# Varying a minibinder against a cupin protein

The starting design is an 84-residue minibinder that lays its strands against the loops of a cupin domain-containing protein from Actinomycetes, while its C-terminal tail reaches toward the target's strands. Every structure and binding outcome here is computed from models of the pair, not measured.

Target: MTRSPQTAQAIPFSTTCDQIAWEQTNPDGTRSATLVGTRQPGVTFTYAFFIPAGVWDQPHSHLSDARLVVARGELRLGYGHRLDRDAATQHPVGSFLHVPGGATHFDGAEVDTILIGTAVGPWSTDYANIRPR

Starting binder: GFALPNNADEKMFEIIKQAFEENDDLFDTNVVDDYIYVRPVPGVSEEKAFEELKKAFKELGVPEEEIEKLAKEIVYLIFHSIKV

Co-folded model of the target and the binder:
């Protein structure tokens, strides 16, 4: 049984990484869940994101700033328009990251990794290698 | 936008790729290293994308009982997936 979205004033809660109720599994095995808020335009939301060991994403950007904490594992993150795993820096659990809107980055993990992030909707991903015809 | 990997179902991957390419008035796509990178052209609604993908999947031979499910999944990934 799924719960309806809350419409009342914020209610305190907490969770652990193991208790996250994942809402979406992407074809590459990454997963996401919205913990607070919605991805509607102008609305602040907080999400959890899971990266399975060995999974990397191609260079992309978002229009909004993302502020992340590494909750489990180790995030690998690099900036640029080519995926270069050796150029990615290592961000272990407890790291805070600010990924500015418009900054083209590529990311992945060598161990199962969970991120907690906050951004403002709408949320989109703009891959650097998409070109109009 | 979204990046769809080829998950060992080569026929389905090719069908999805062709559906996007045949609807290039609705989608900007690029296929690189066994991934389909796609975004909707600005202004294209989720509903329009859904209806036109259903038509494309039917024309490309997706079994009738699978068309709606496949189109819903693809549209969800394009419009609603979270990536970091």
């Amino acid at each position: 049984m799924t719960r309806s979205p809350q419409t009342a004033q914020a209610i305190p809660f907490s969770t652990t990484c193991d208790q996250i109720a994942w809402e979406q599994t992407n074809p590459d095995g990454t997963r996401s869940a919205t913990l607070v808020g919605t991805r509607q335009p102008g609305v602040t939301f907080t999400y959890a994101f899971f990266i399975p060991a060995g999974v990397w994403d191609q260079p992309h950007s978002h229009l909004s700033d993302a502020r992340l904490v590494v909750a489990r594992g180790e995030l690998r993150l690099g900036y640029g328009h080519r995926l270069d795993r050796d150029a990615a820096t290592q961000h272990p659990v407890g790291s805070f990251l600010h990924v500015p809107g418009g900054a083209t980055h590529f990311d992945g993990a060598e161990v199962d990794t969970i991120l907690i992030g906050t951004a403002v909707g709408p949320w989109s991903t703009d891959y650097a290698n998409i070109r109009p015809r | 936008g979204f990046a769809l990997p080829n998950n060992a179902d080569e026929k389905m991957f090719e069908i999805i790729k062709q559906a996007f390419e045949e609807n290039d008035d609705l989608f900007d796509t690029n296929v690189v290293d066994d991934y389909i990178y796609v975004r909707p052209v600005p202004g294209v609604s989720e509903e329009k994308a859904f209806e036109e993908l259903k038509k494309a999947f039917k024309e490309l031979g997706v079994p009738e009982e699978e068309i709606e499910k496949l189109a819903k999944e693809i549209v969800y990934l394009i419009f609603h997936s979270i990536k970091v």

The binder's first strand and third helix meet at target P27, and its third strand rests on target Q58, Y127, N129 and I130. In the tail, binder K83 pairs with target D28 and D57, flanked by binder I82 and V84. Each trial mutates the best design so far, called the reference.

## F2L, N30H and L77R

Binder F2 touches target N26 and P27, binder L77 also meets P27, and binder N30 hydrogen-bonds to the backbone of target N129. What happens when all three change?

Predicted binding is sharply reduced, and the model cannot place the binder reliably. Arginine may be a poor partner for the nonpolar proline ring, but the mutations' effects cannot be separated here.

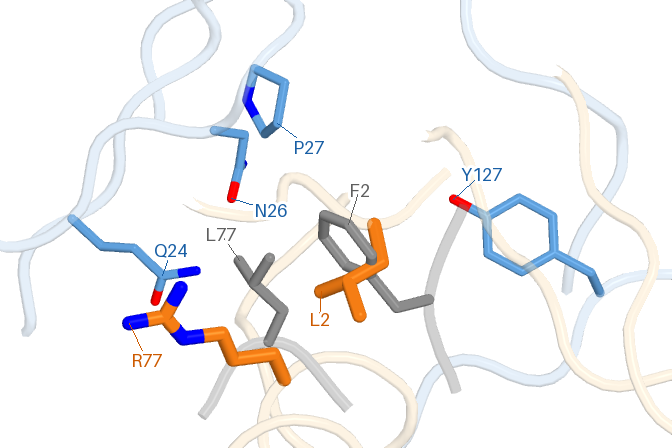
L77R and F2L near target N26 and P27, with old side chains gray, new ones orange and target residues blue. These views use one predicted model apiece and draw its polar contacts as dashes; the text follows the consensus of the predictions, so the two can differ.

## V84R

The binder's last residue, V84, nestles against target Y47, F49 and L115. How does arginine fare there?

It makes a far poorer predicted binder, with no dependable pose. A long, charged side chain probably fits badly in this hydrophobic pocket.

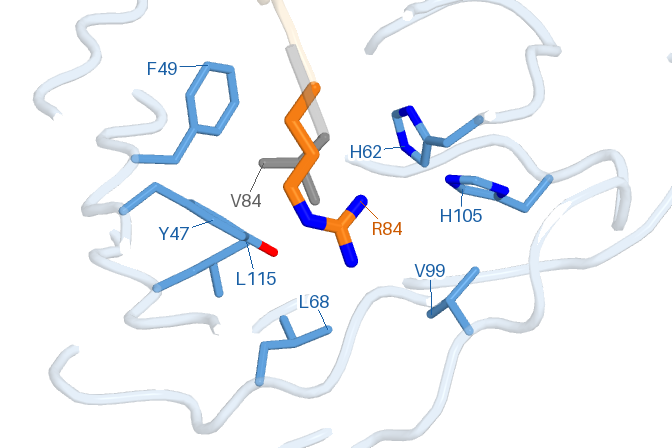
V84R among target Y47, F49 and L115.

## V32A, Y35T and Y37L

Binder V32 grazes target N129, binder Y35 has no steady partner, and binder Y37 lies against target Q58, Y127, N129 and I130. What do smaller side chains do?

They are predicted to improve binding, and this becomes the reference. L37 keeps the tyrosine's partners, while T35 packs against target Q58 and A32 brushes it. Binder D33 now hydrogen-bonds to Q58, and binder R39 to the backbone of target R131. Together, the mutations may let the sheet settle closer.

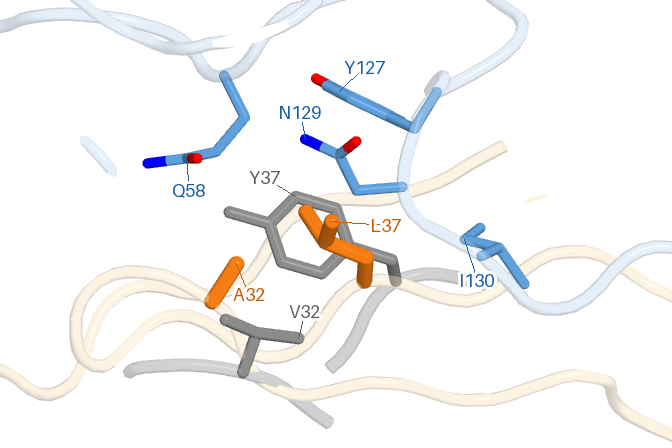
Y37L and V32A beside target Q58, Y127, N129 and I130.

## D28I

Binder D28 forms a salt bridge with target R133. What if it becomes isoleucine?

The variant comes out far behind in the prediction. I28 contacts target I130 instead, and the binder's hold on target Q58, N129 and R131 loosens. Losing the charge pair plausibly unsettles this edge of the interface.

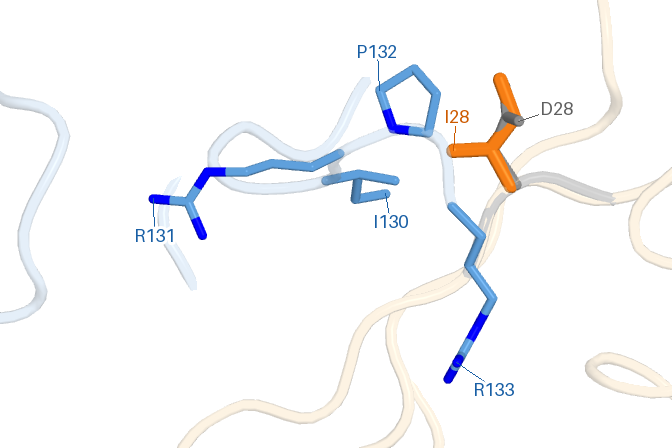
D28I near target I130 and R133.

## L37I, V41P and L77F

Binder L37 sits among target Q58, Y127, N129 and I130, while binder V41 and L77 touch target R133 and P27, respectively. Does exchanging these nonpolar shapes matter?

Predicted binding is reduced. F77 adds target N26, but I37 loses target N129, P41 has no steady contact, and binder D33 lets go of target Q58. The losses may outweigh the gain.

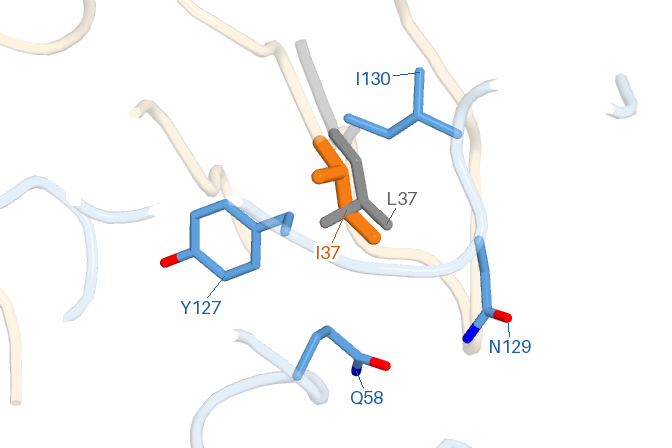
L37I with target Q58, Y127, N129 and I130.

## A3L, F27W and S81D

Binder A3 rests on target Y127, binder F27 makes no lasting contact, and binder S81 skims target Q24, N26 and R39. What comes of adding bulk and a charge?

The design is much less likely to bind, by the model, which finds no convincing arrangement. Crowding at target Y127 is one possible cause, though no mutation is isolated.

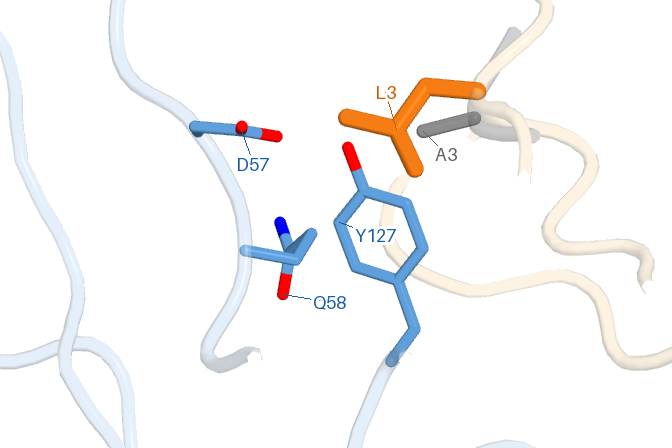
A3L near target D57, Q58 and Y127.

## F2L

Binder F2 leans on target P27. What does leucine do on its own?

It gives a better predicted binder and is carried forward. L2 still meets P27, while binder R39 loses its hydrogen bond to target R131, so the contacts do not explain the gain.

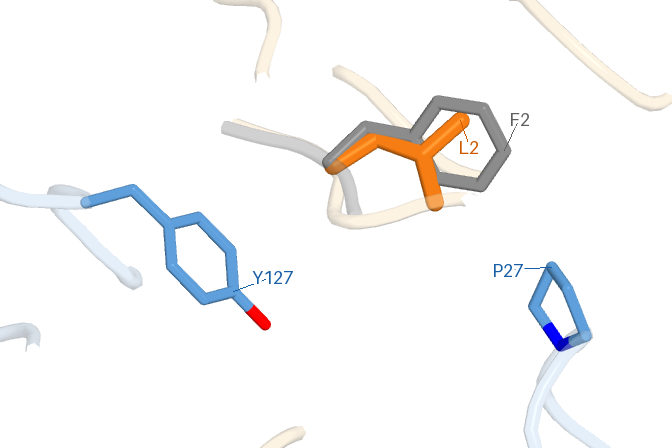
F2L beside target P27 and Y127.

## S81G and V84A

Binder S81 only brushes the target, whereas V84 sits against target Y47, F49 and L115. What follows from trimming both?

Predicted binding is essentially unchanged, and the reference stays. A84 gives up Y47 and L115, but its backbone hydrogen-bonds to target H62 and H105 as well as its existing partner, H60. Polar contacts may offset the lost packing.

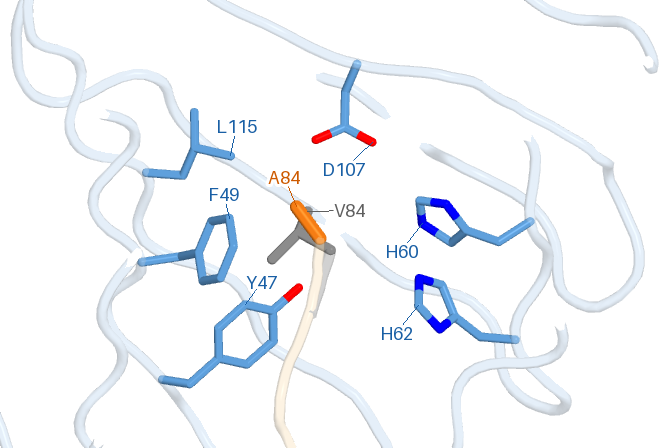
V84A among target F49, H60 and H62.

## D28G, V41E and I82S

In this reference, binder D28 grazes target I130 and R133, and binder V41 has no regular partner. Binder I82 packs against target S32 and R39. How are these replacements received?

They are predicted to impair binding severely, leaving no reliable pose. Serine may be too small and polar to replace I82, and glycine could weaken the binder's second strand.

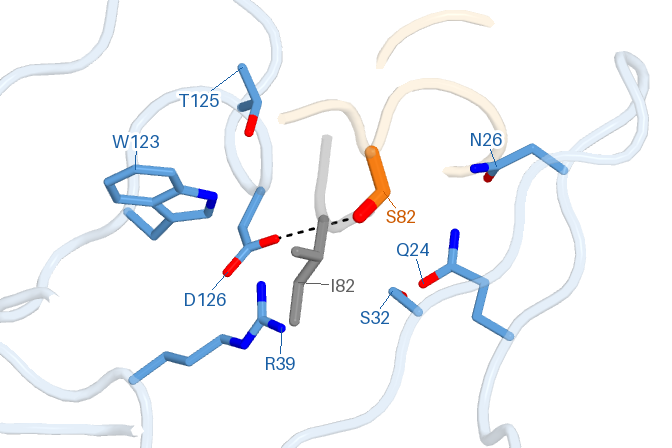
I82S near target N26, S32 and R39.

## A3E, D25E and K83R

Binder A3 contacts target Y127, and binder D25 just reaches target R133. Binder K83 forms salt bridges with target D28 and D57 and hydrogen-bonds to target T30. What do longer side chains bring?

Predicted binding drops steeply, and the binder's placement becomes uncertain. Arginine may not fit the lysine's site, or E3 may sit badly near the target's aspartates.

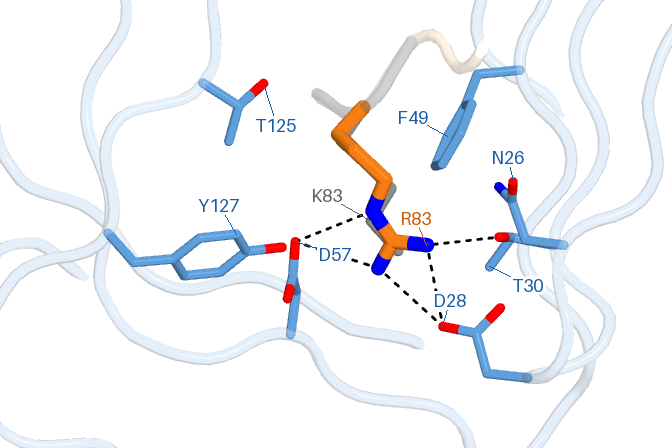
K83R with target D28, T30 and D57.

## L2V, A3P and K83R

Here K83R comes with mutations at binder L2 and A3, which touch target P27 and Y127. Does different company change the result?

This too is a far poorer predicted binder. R83 keeps the salt bridges but loses the backbone hydrogen bond to target W123. P3 stays on Y127, while binder V2 and L4 no longer pack against P27. Proline may distort the first strand, and arginine may displace the tail.

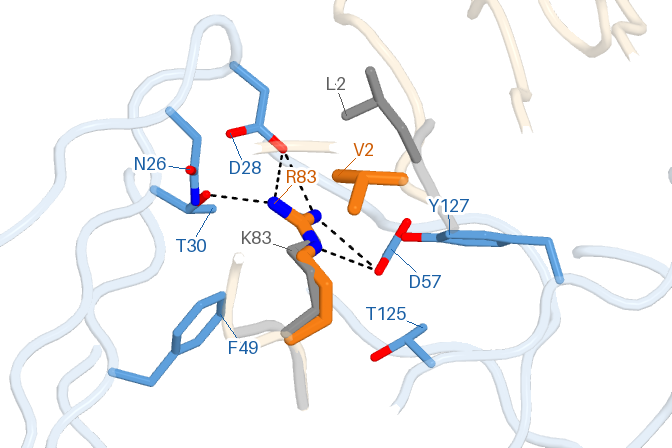
K83R and L2V with target D28, D57 and Y127.

## A32G and I82V

Binder A32 lightly touches target Q58, and binder I82 lies on target S32 and R39. How much does one carbon at each position matter?

Predicted binding is greatly reduced. V82 keeps its partners, but the binder shifts, breaking hydrogen bonds from binder D33 to target Q58 and from binder H80 to target R39. A more flexible strand or a looser tail could be responsible.

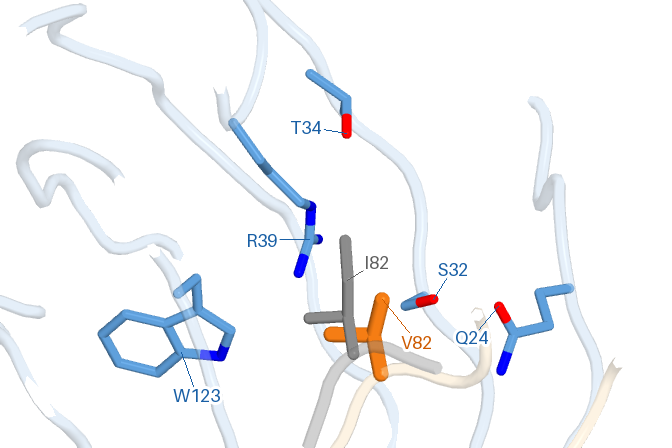
I82V beside target S32 and R39.

## H80W

Binder H80 hydrogen-bonds to target R39 through its backbone. What does a larger ring do?

The prediction is about level, so H80 stays. W80 keeps the bond and adds packing against that arginine, and binder R39 gains a salt bridge with target D126. Extra contacts need not improve predicted binding.

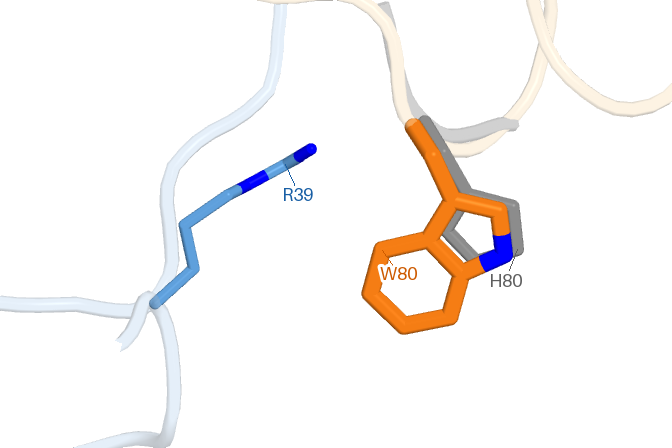
H80W next to target R39.

## A3V and K83Y

Binder A3 meets target Y127, and binder K83 sits between target D28 and D57. How do valine and tyrosine compare?

They come out far behind in the prediction, without a trustworthy pose. Tyrosine cannot form the salt bridges, a likely cause, although A3V may contribute.

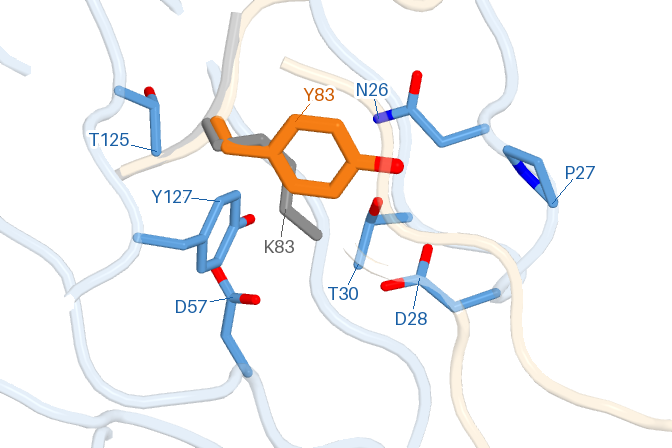
K83Y near target D28, T30 and D57.

## S81P

Binder S81 makes only glancing contact with target Q24, N26 and R39. What happens with proline?

Binding becomes much less likely, by the model, and no clear pose emerges. Proline restricts the backbone and removes its amide hydrogen, which may keep the tail from taking the shape it needs.

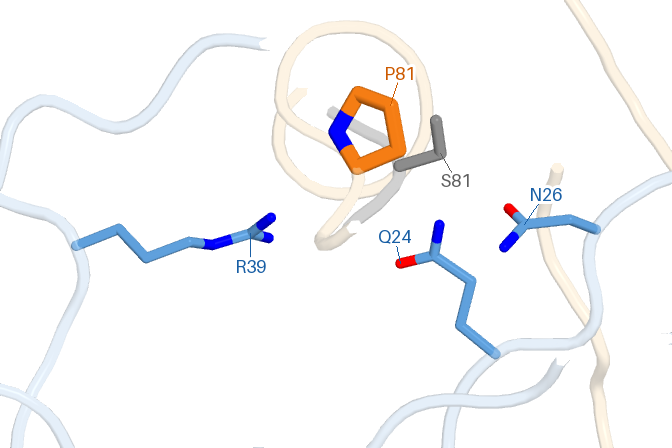
S81P near target Q24, N26 and R39.

## L2V and K83L

Binder L2 rests on target P27, and binder K83, besides its salt bridges, packs along target N26, F49 and T125. Can valine and leucine stand in?

The pair is predicted to impair binding heavily, with no settled placement. Leucine offers packing but no charge, probably leaving the target's aspartates unpaired, and L2V may add to the cost.

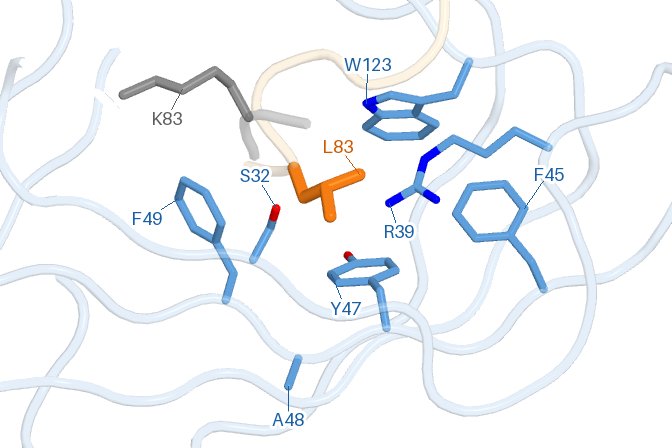
K83L with target Y47, F49 and W123.

## L4I and A32V

Binder L4 contacts target P27, and binder A32 grazes target Q58. What do beta-branched side chains do here?

Predicted binding is improved, making this the reference. I4 stays on P27, and V32, the starting residue restored, brushes target Q58 and N129. The contacts hardly change, so the benefit may come from both residues' preference for strands.

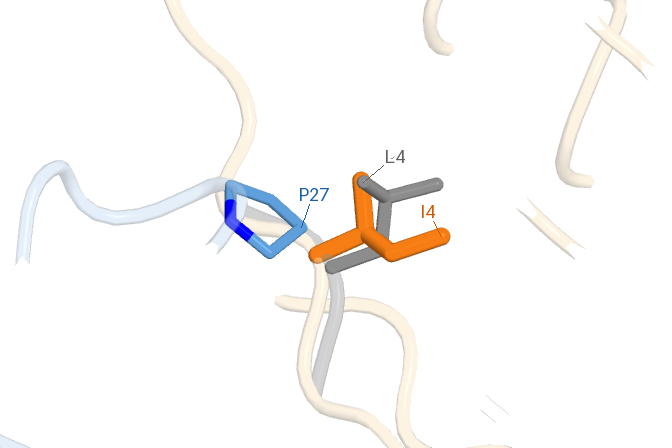
L4I against target P27.

## Y76F

Binder Y76 hydrogen-bonds to target Q24. Does its hydroxyl matter?

Predicted binding is about the same, and the reference keeps Y76. F76 packs against Q24 instead, suggesting that the hydrogen bond is dispensable.

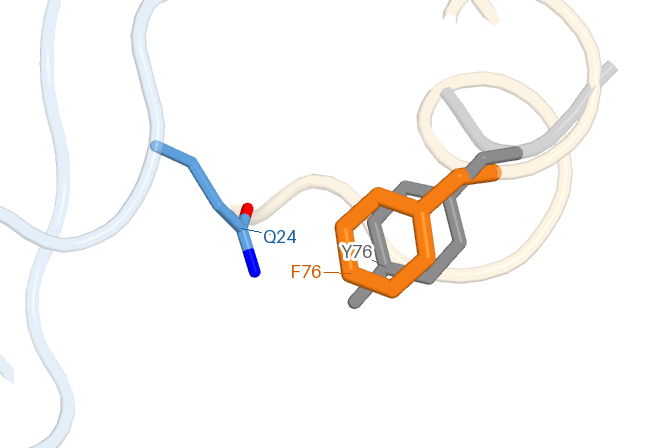
Y76F beside target Q24.

## The final design

The best design is the one from the L4I and A32V trial. It differs from the start by F2L, L4I, Y35T and Y37L, and is a far better predicted binder, with a confidently modelled interface.

Final binder: GLAIPNNADEKMFEIIKQAFEENDDLFDTNVVDDTILVRPVPGVSEEKAFEELKKAFKELGVPEEEIEKLAKEIVYLIFHSIKV

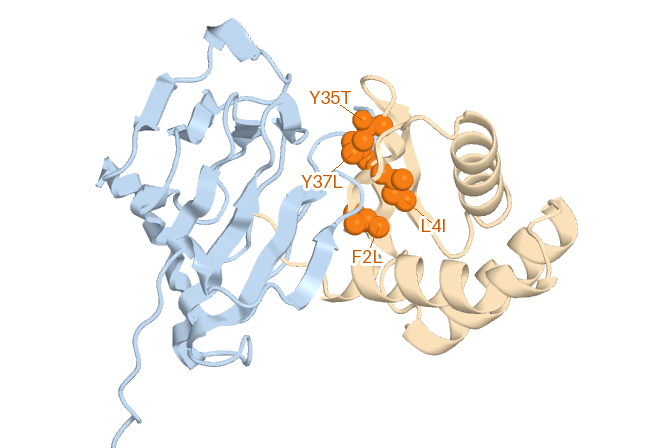
The final complex, with the target pale blue, the binder pale orange and side chains that differ from the start as orange spheres.

## What this target wants

In the binder's tail, the predictions favor lysine at 83 for target D28, D57 and T30, and isoleucine at 82 against target S32 and R39. Every design replacing either falls far behind, though each carries other mutations too. Position 84 suits a compact nonpolar residue. Arginine there and proline at 81 are best avoided.

On the binder's first strand, the predictions favor leucine at 2 and isoleucine at 4 around target P27, with a small alanine at 3 against target Y127. Further along the sheet, they favor binder L37 with T35, the hydrogen bond from binder D33 to target Q58, and aspartate over isoleucine at binder position 28. Helix positions 76 and 80 are more forgiving, each accepting another aromatic side chain with little change in predicted binding.